Interviewer: What surface does the binder cover on this target, the phosphoesterase RecJ domain protein from Syntrophaceticus schinkii?

Designer: A patch of helices, strands and loops, met mainly by the binder's second and third helices. All structures and binding effects here are computed predictions, not measurements.

Interviewer: The target sequence is: MTGLIVDTKRFTFSTSDRTFRIAAQLMEAGADQALLRELFTDKLEVMLYRARILQNVELAFGRFAVAGYDEPMDGARVAASRAADTLLEIAGVAASFAFYPLDGGVGVSARSAGSVNVHRIMEKMGGGGHFSVAAAQLKGVTMREAHSQLLEILKEEQEEE

The 83-residue starting minibinder, our first baseline, is: SEAEGLLKQLKEMVKILIGDPDVSSSEIASSLSDFIEILIDVKEKADEEEKEGIEKIFEFADEMYEAAREGDLDKIEKILEEN

A model of the two together, with the target as the first chain:
């Protein structure tokens, strides 16, 4: 039974396979290889790390998905970025935040389902981006500290609505 | 310019993604958000003269991200044609 379920899940298409094909096409069109390689790195490690982030999800104030994973890994930022996108698929989630470790700090990727300005939230954490997609990198803090800072900001955002 | 190169790369990426029948709208959204994450780093290091161009790319990519999240591929095509 378990082996059959795994085989069925393996036929579910993985984003990594399509991302690799697309990166190859962009390279043929003359795109900068270094930029594209960073954008479309989709290794098994990244997929598994992303799964760890998703397993740690908590809902804050009934509408914000907050997740993270504190093991260092070269693809942790890409895994967090993709996890934040996936977290928006949870019913009732208006915005998502995925934490990942950095050398000397913590990073966070933020996404909006359309009603929350995540750029404004990430600016309060020293980051940037745009309305629907934003990020921040915090130096000199633990993931627990960054998480607490985010929760305080989210509490204020909820109360002002 | 760097902004012009990034815009060209973004347009090519999106054209390839929407033309592939095996690529879902949520996969398009994920690729756009990955691109926007890179733009954040680029803007931080950019000259003030380049920042306005990069910000316009942000707006363009973010608009397509919203459309991809909604599953509206026709809107993505329209946005590409208008920019």
């Amino acid at each position: 039974m378990t082996g059959l379920i795994v085989d069925t899940k393996r036929f579910t298409f993985s984003t990594s396979d399509r991302t690799f094909r697309i990166a190859a096409q962009l390279m043929e069109a003359g795109a900068d290889q270094a930029l594209l390689r960073e954008l479309f790195t989709d290794k098994l490690e990244v997929m598994l790390y992303r799964a760890r982030i998703l397993q740690n999800v908590e809902l804050a104030f009934g509408r914000f998905a907050v997740a993270g994973y504190d093991e260092p890994m070269d693809g942790a930022r890409v895994a967090a970025s993709r996890a934040a996108d996936t977290l928006l698929e949870i019913a009732g989630v208006a915005a998502s935040f995925a934490f990942y470790p950095l050398d000397g700090g913590v990073g966070v990727s933020a996404r909006s389902a359309g009603s929350v300005n995540v750029h404004r939230i990430m600016e309060k954490m020293g980051g940037g981006g745009h309305f629907s997609v934003a990020a921040a990198q915090l130096k000199g803090v633990t993931m627990r500290e960054a998480h607490s800072q985010l929760l305080e900001i989210l509490k204020e955002e909820q109360e002002e609505e | 310019s760097e902004a012009e190169g990034l815009l060209k790369q973004l347009k090519e990426m999106v054209k390839i993604l929407i033309g592939d029948p095996d690529v879902s709208s949520s996969e398009i959204a994920s690729s756009l958000s990955d691109f926007i994450e890179i733009l954040i780093d680029v803007k931080e290091k950019a000259d003030e003269e380049e920042k306005e161009g990069i910000e316009k790319i942000f707006e363009f990519a973010d608009e397509m991200y919203e459309a991809a999240r909604e599953g509206d591929l026709d809107k993505i095509e329209k946005i590409l044609e208008e920019n």

Rate the binder mutant with glutamate in place of Asp20 and asparagine in place of Glu59.

Designer: Predicted to be neutral, so the baseline stays. Glu20 gains a salt bridge to the target's Arg21, where aspartate had no steady contact. Asn59 still touches the target's His130 and adds a hydrogen bond, but the binder's Glu55 loses its own bond to that histidine.

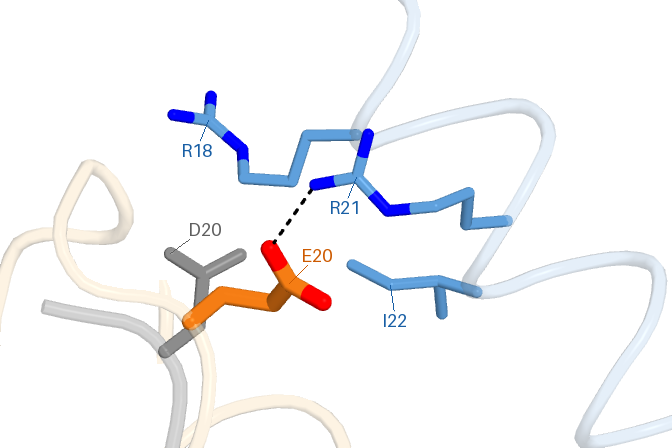
Glutamate in place of Asp20 near the target's Arg18, Arg21 and Ile22, with the old side chain gray, the new orange and target residues blue. Dashes in these pictures mark polar contacts in a single prediction; only those that persist from model to model count as bonds in the text.

Interviewer: How does aspartate in place of Glu27 look?

Designer: Unremarkable, with predicted binding about unchanged. Glutamate only grazes the target's Phe13 and Ser14, and aspartate only grazes its Arg18, so neither seems to contribute much.

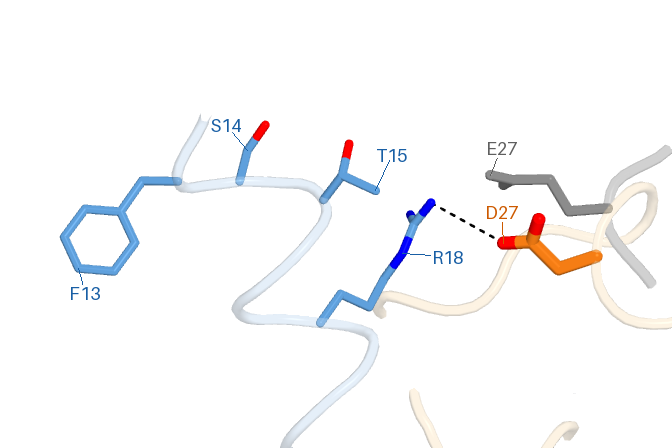
Aspartate in place of Glu27, with the target's Phe13, Ser14 and Arg18.

Interviewer: Would lysine in place of Arg69 change binding?

Designer: Yes, it is expected to weaken. Arginine rests against the target's Leu88, which lysine hardly reaches, and the binder's Glu55 loses its hydrogen bond. The charge is the same, so arginine's length and flat tip probably matter.

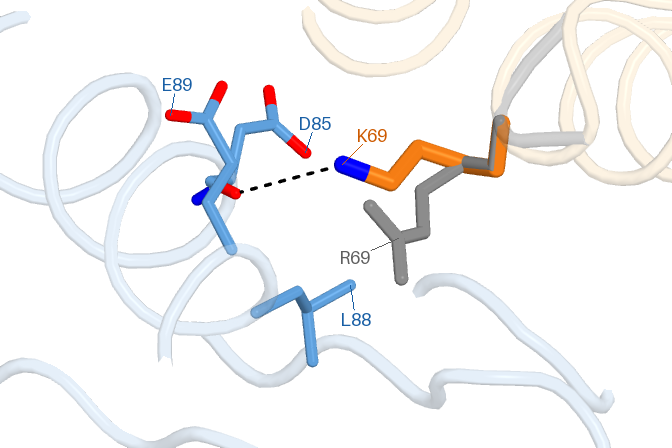
Lysine in place of Arg69, overlaid near the target's Asp85, Leu88 and Glu89.

Interviewer: Rate proline in place of Ala29 with tyrosine in place of Asp62.

Designer: Harmful, by prediction. Pro29 loses alanine's faint contact with the target's Asp85. Tyr62 keeps aspartate's hydrogen bonds to the target's Ser132 but drops one to the Val133 backbone. The binder shifts, and its Asp41 loses a salt bridge to the target's Arg77. Either the bulky ring or a proline straining the helix could be responsible.

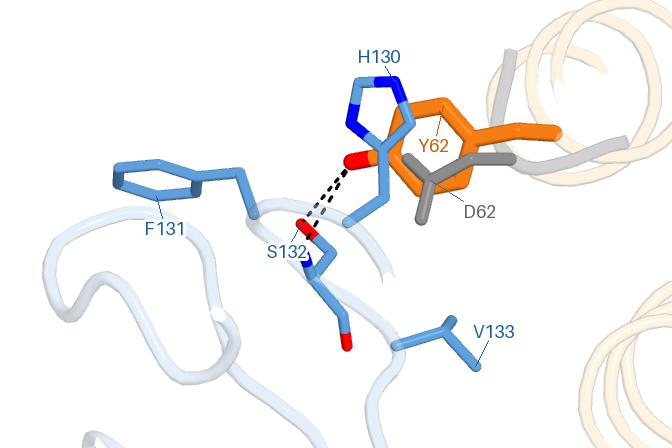
Tyrosine in place of Asp62, with the target's His130, Ser132 and Val133.

Interviewer: How does lysine in place of Ser31 look, with leucine in place of Phe35?

Designer: Poor; modelled binding deteriorates. Neither original residue steadily touches the target, nor does Lys31, and Leu35 only brushes the target's Leu26. The binder's Ser33 and Ile40 each lose some packing, so the effect may be indirect.

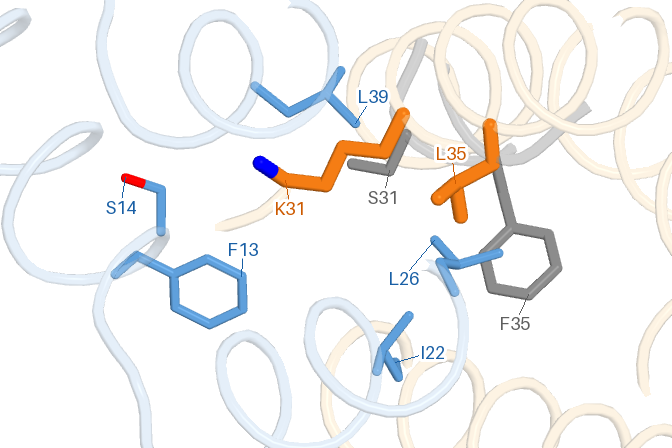
Lysine in place of Ser31 and leucine in place of Phe35, overlaid near the target's Phe13, Leu26 and Leu39.

Interviewer: Would glutamine in place of Glu27 and methionine in place of Glu66 make a difference?

Designer: Yes, predicted binding is far stronger, and this becomes the baseline. Gln27 has no steady contact, while Met66 packs against the target's Ser132, where glutamate made a hydrogen bond. Shedding two negative charges or adding nonpolar contact may help, but I can't separate the replacements.

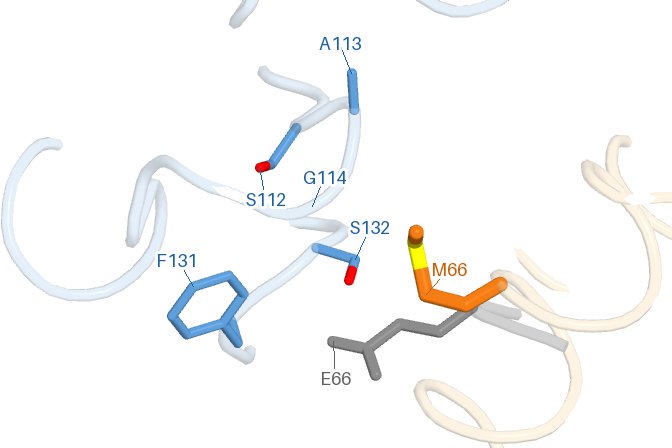
Methionine in place of Glu66, with the target's Ala113, Phe131 and Ser132.

Interviewer: Rate leucine in place of Asp34.

Designer: Predicted to be beneficial, and it is carried forward. Aspartate's hydrogen bond to the target's Ser81 and salt bridge to Arg82 give way to packing against its Leu35 and Leu39. The binder shifts, and its first helix gains contacts with the target's Arg21, Ile22 and Leu26. Covering those leucines plausibly outweighs the lost polar bonds.

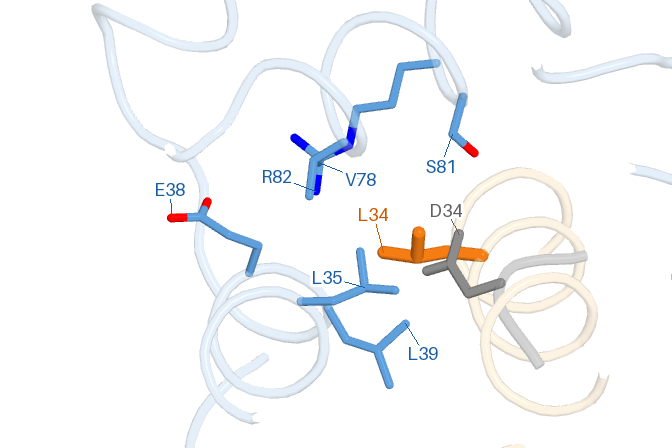
Leucine in place of Asp34, with the target's Leu35, Leu39, Ser81 and Arg82.

Interviewer: How does glycine in place of Ser33 look?

Designer: About level in predicted binding, so serine stays. Glycine gives up a hydrogen bond to the target's Asp85 and most contact with Arg111 and Val133. The binder's Tyr65 now leans on that arginine, perhaps compensating.

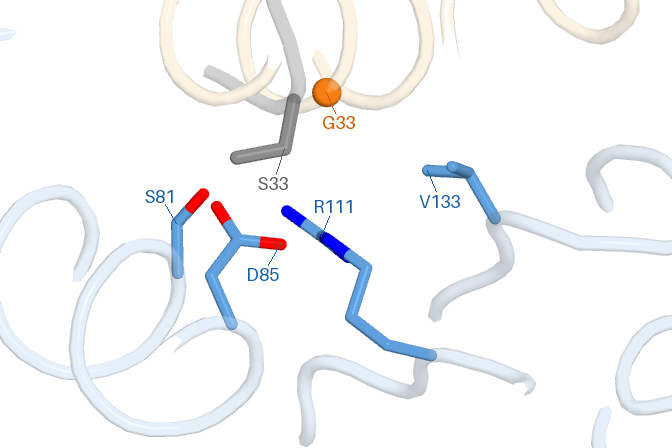
Glycine in place of Ser33, with the target's Asp85, Arg111 and Val133.

Interviewer: Would aspartate in place of Glu37 and tryptophan in place of Lys45 alter binding?

Designer: Yes, the prediction is far weaker. Glutamate bridges the target's Arg77 and Arg111, bonds to Ser109 and touches Ala135. Aspartate keeps the Arg111 bridge and a backbone bond to Arg77 and gains a bond to Ser81, but loses the rest. Tryptophan forfeits lysine's hydrogen bond to the target's Gly30 backbone. Both losses could count.

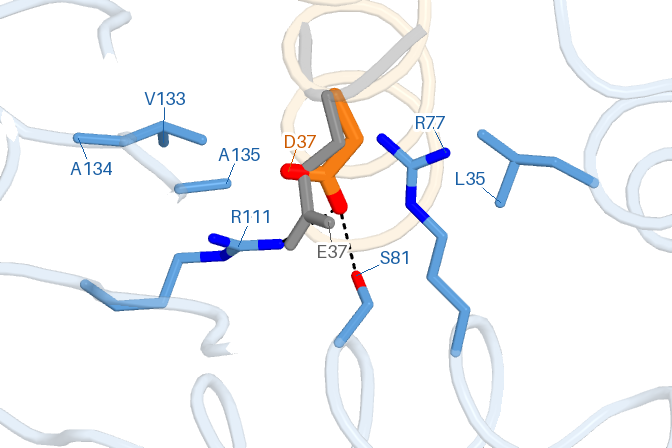
Aspartate in place of Glu37, with the target's Arg77, Ser81 and Arg111.

Interviewer: Rate alanine in place of Arg69.

Designer: Harmful in the prediction. Contact with the target's Leu88 disappears, and the binder's Ile38 leaves the target's Leu26. As with lysine, reach seems to be what is missing.

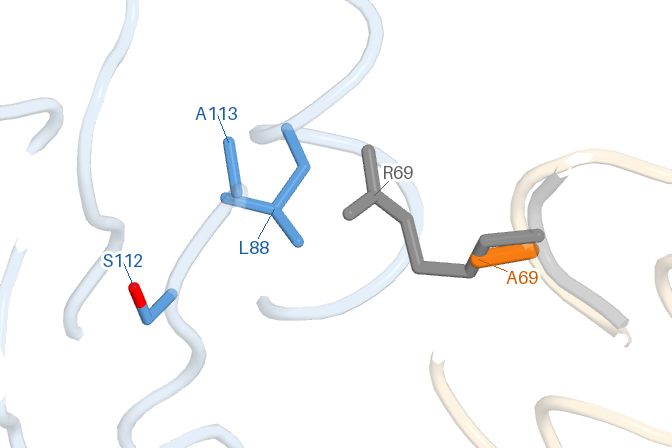
Alanine in place of Arg69, with the target's Leu88, Ser112 and Ala113.

Interviewer: How does methionine in place of Leu6 look, with aspartate in place of Phe58?

Designer: Very poor; predicted binding falls sharply. In the baseline, Leu6 lies against the target's Leu26, and Phe58 against its Gly129 and His130. The mutant has no reliable placement, so its contacts can't be read. I suspect the charge replacing a nonpolar ring, though methionine may contribute.

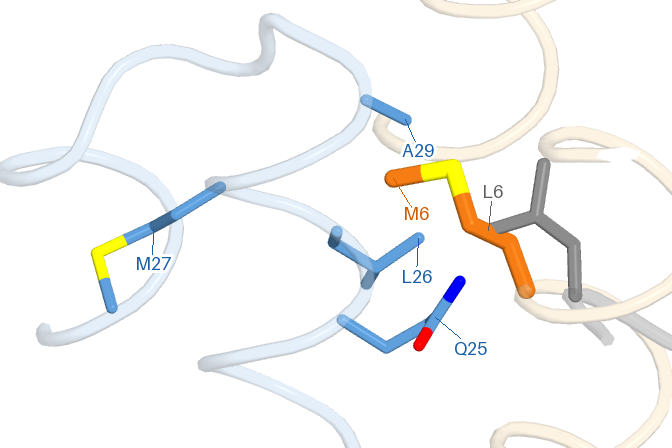
Methionine in place of Leu6, laid onto the earlier pose near the target's Gln25, Leu26 and Ala29.

Interviewer: Would valine in place of Leu34 and serine in place of Glu37 bind differently?

Designer: Yes, far more weakly, as modelled. Valine keeps the target's Leu39 but exchanges Leu35 for Glu38. Serine hydrogen-bonds to the target's Ser81 and Arg111, yet forms neither of glutamate's salt bridges. The binder shifts and its first helix changes partners. The lost charge is a likely cause, though not isolated.

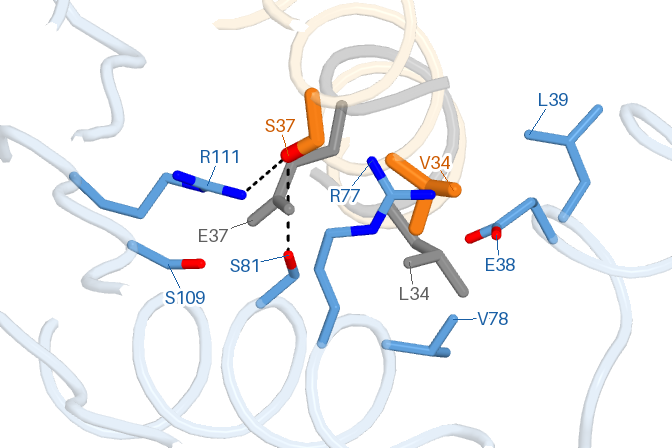
Valine in place of Leu34 and serine in place of Glu37, with the target's Leu39, Arg77 and Arg111.

Interviewer: Rate methionine in place of Phe58.

Designer: Beneficial, by prediction, making it the new baseline. Methionine keeps phenylalanine's contact with the target's Gly129 but leaves His130, and a few contacts elsewhere vanish too. A flexible nonpolar chain may fit this loop better, but the contacts don't explain the gain.

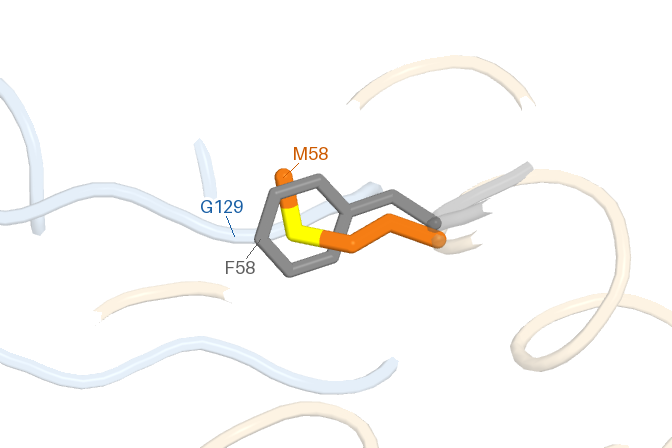
Methionine in place of Phe58, overlaid beside the target's Gly129.

Interviewer: How does serine in place of Met58 look?

Designer: Very poor, with much weaker binding expected. Serine hydrogen-bonds to the target's His130 but abandons Gly129, and the binder's Ile40 loses the target's Gly128 and Ala135. Together with the aspartate mutant, this suggests the position needs nonpolar bulk.

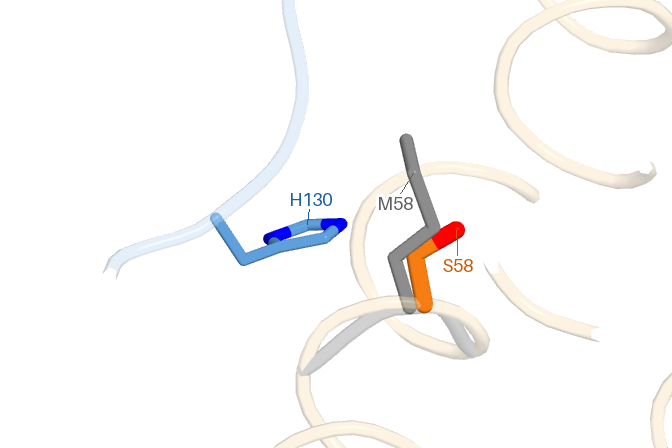
Serine in place of Met58, overlaid beside the target's His130.

Interviewer: Would aspartate in place of Glu37, alone, change binding?

Designer: Yes, computed binding weakens. Again it gains the target's Ser81 but loses Ser109, Ala135 and the salt bridge to Arg77. With charge unchanged, glutamate's extra carbon appears to be what lets it span both arginines.

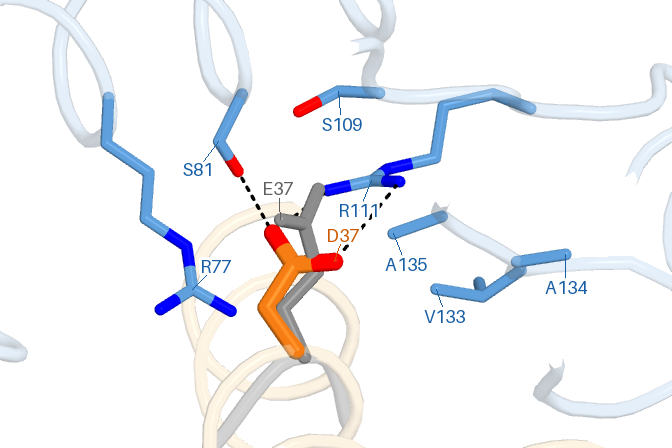
Aspartate in place of Glu37, with the target's Arg77, Ser109 and Arg111.

Interviewer: Rate asparagine in place of Ile16.

Designer: Predicted to be neutral, so isoleucine stays. It only skims the target's Ile22, and asparagine has no steady partner. The binder's Leu34 slips off the target's Leu39 without evident cost.

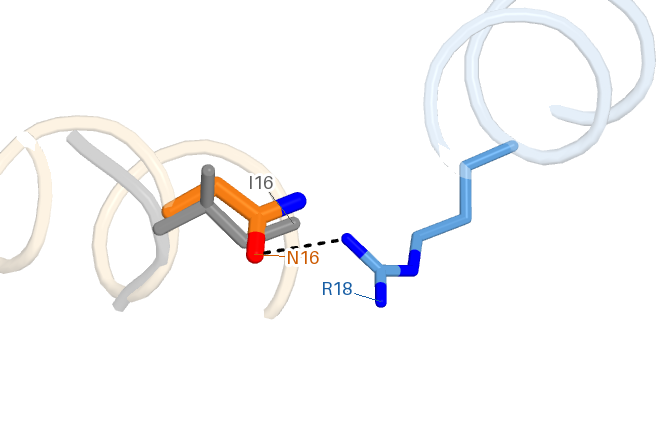
Asparagine in place of Ile16, overlaid near the target's Arg18.

Interviewer: Which design comes out best overall?

Designer: The one carrying Gln27, Leu34, Met58 and Met66, predicted to bind far better than the start, with a confidently modelled interface.

Its sequence is: SEAEGLLKQLKEMVKILIGDPDVSSSQIASSLSLFIEILIDVKEKADEEEKEGIEKIMEFADEMYMAAREGDLDKIEKILEEN

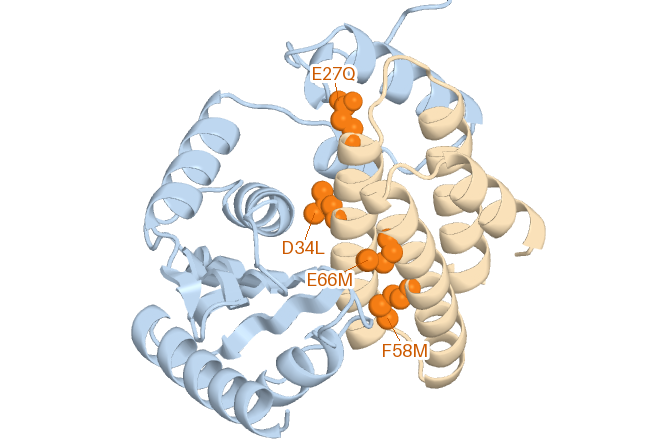
The final complex, with the target pale blue, the binder pale orange and the changed side chains as orange spheres.

Interviewer: What does this target want from a binder?

Designer: The predictions favor a long acidic side chain at binder position 37, spanning the target's Arg77 and Arg111, and arginine at 69, reaching its Leu88. They favor leucine at 34, by the target's Leu39, and methionine at 58, against its Gly129. Met66 and Gln27 are supported only as a pair.

The binder's Ile36, Ile40, Asp62 and Tyr65 hold the target's stretch from Gly128 to Ala135, and Asp41 pairs with the target's Arg77, though none is tested alone. The predictions argue against shortening 37 or 69, and against a small polar residue at 58, even one that adds a hydrogen bond.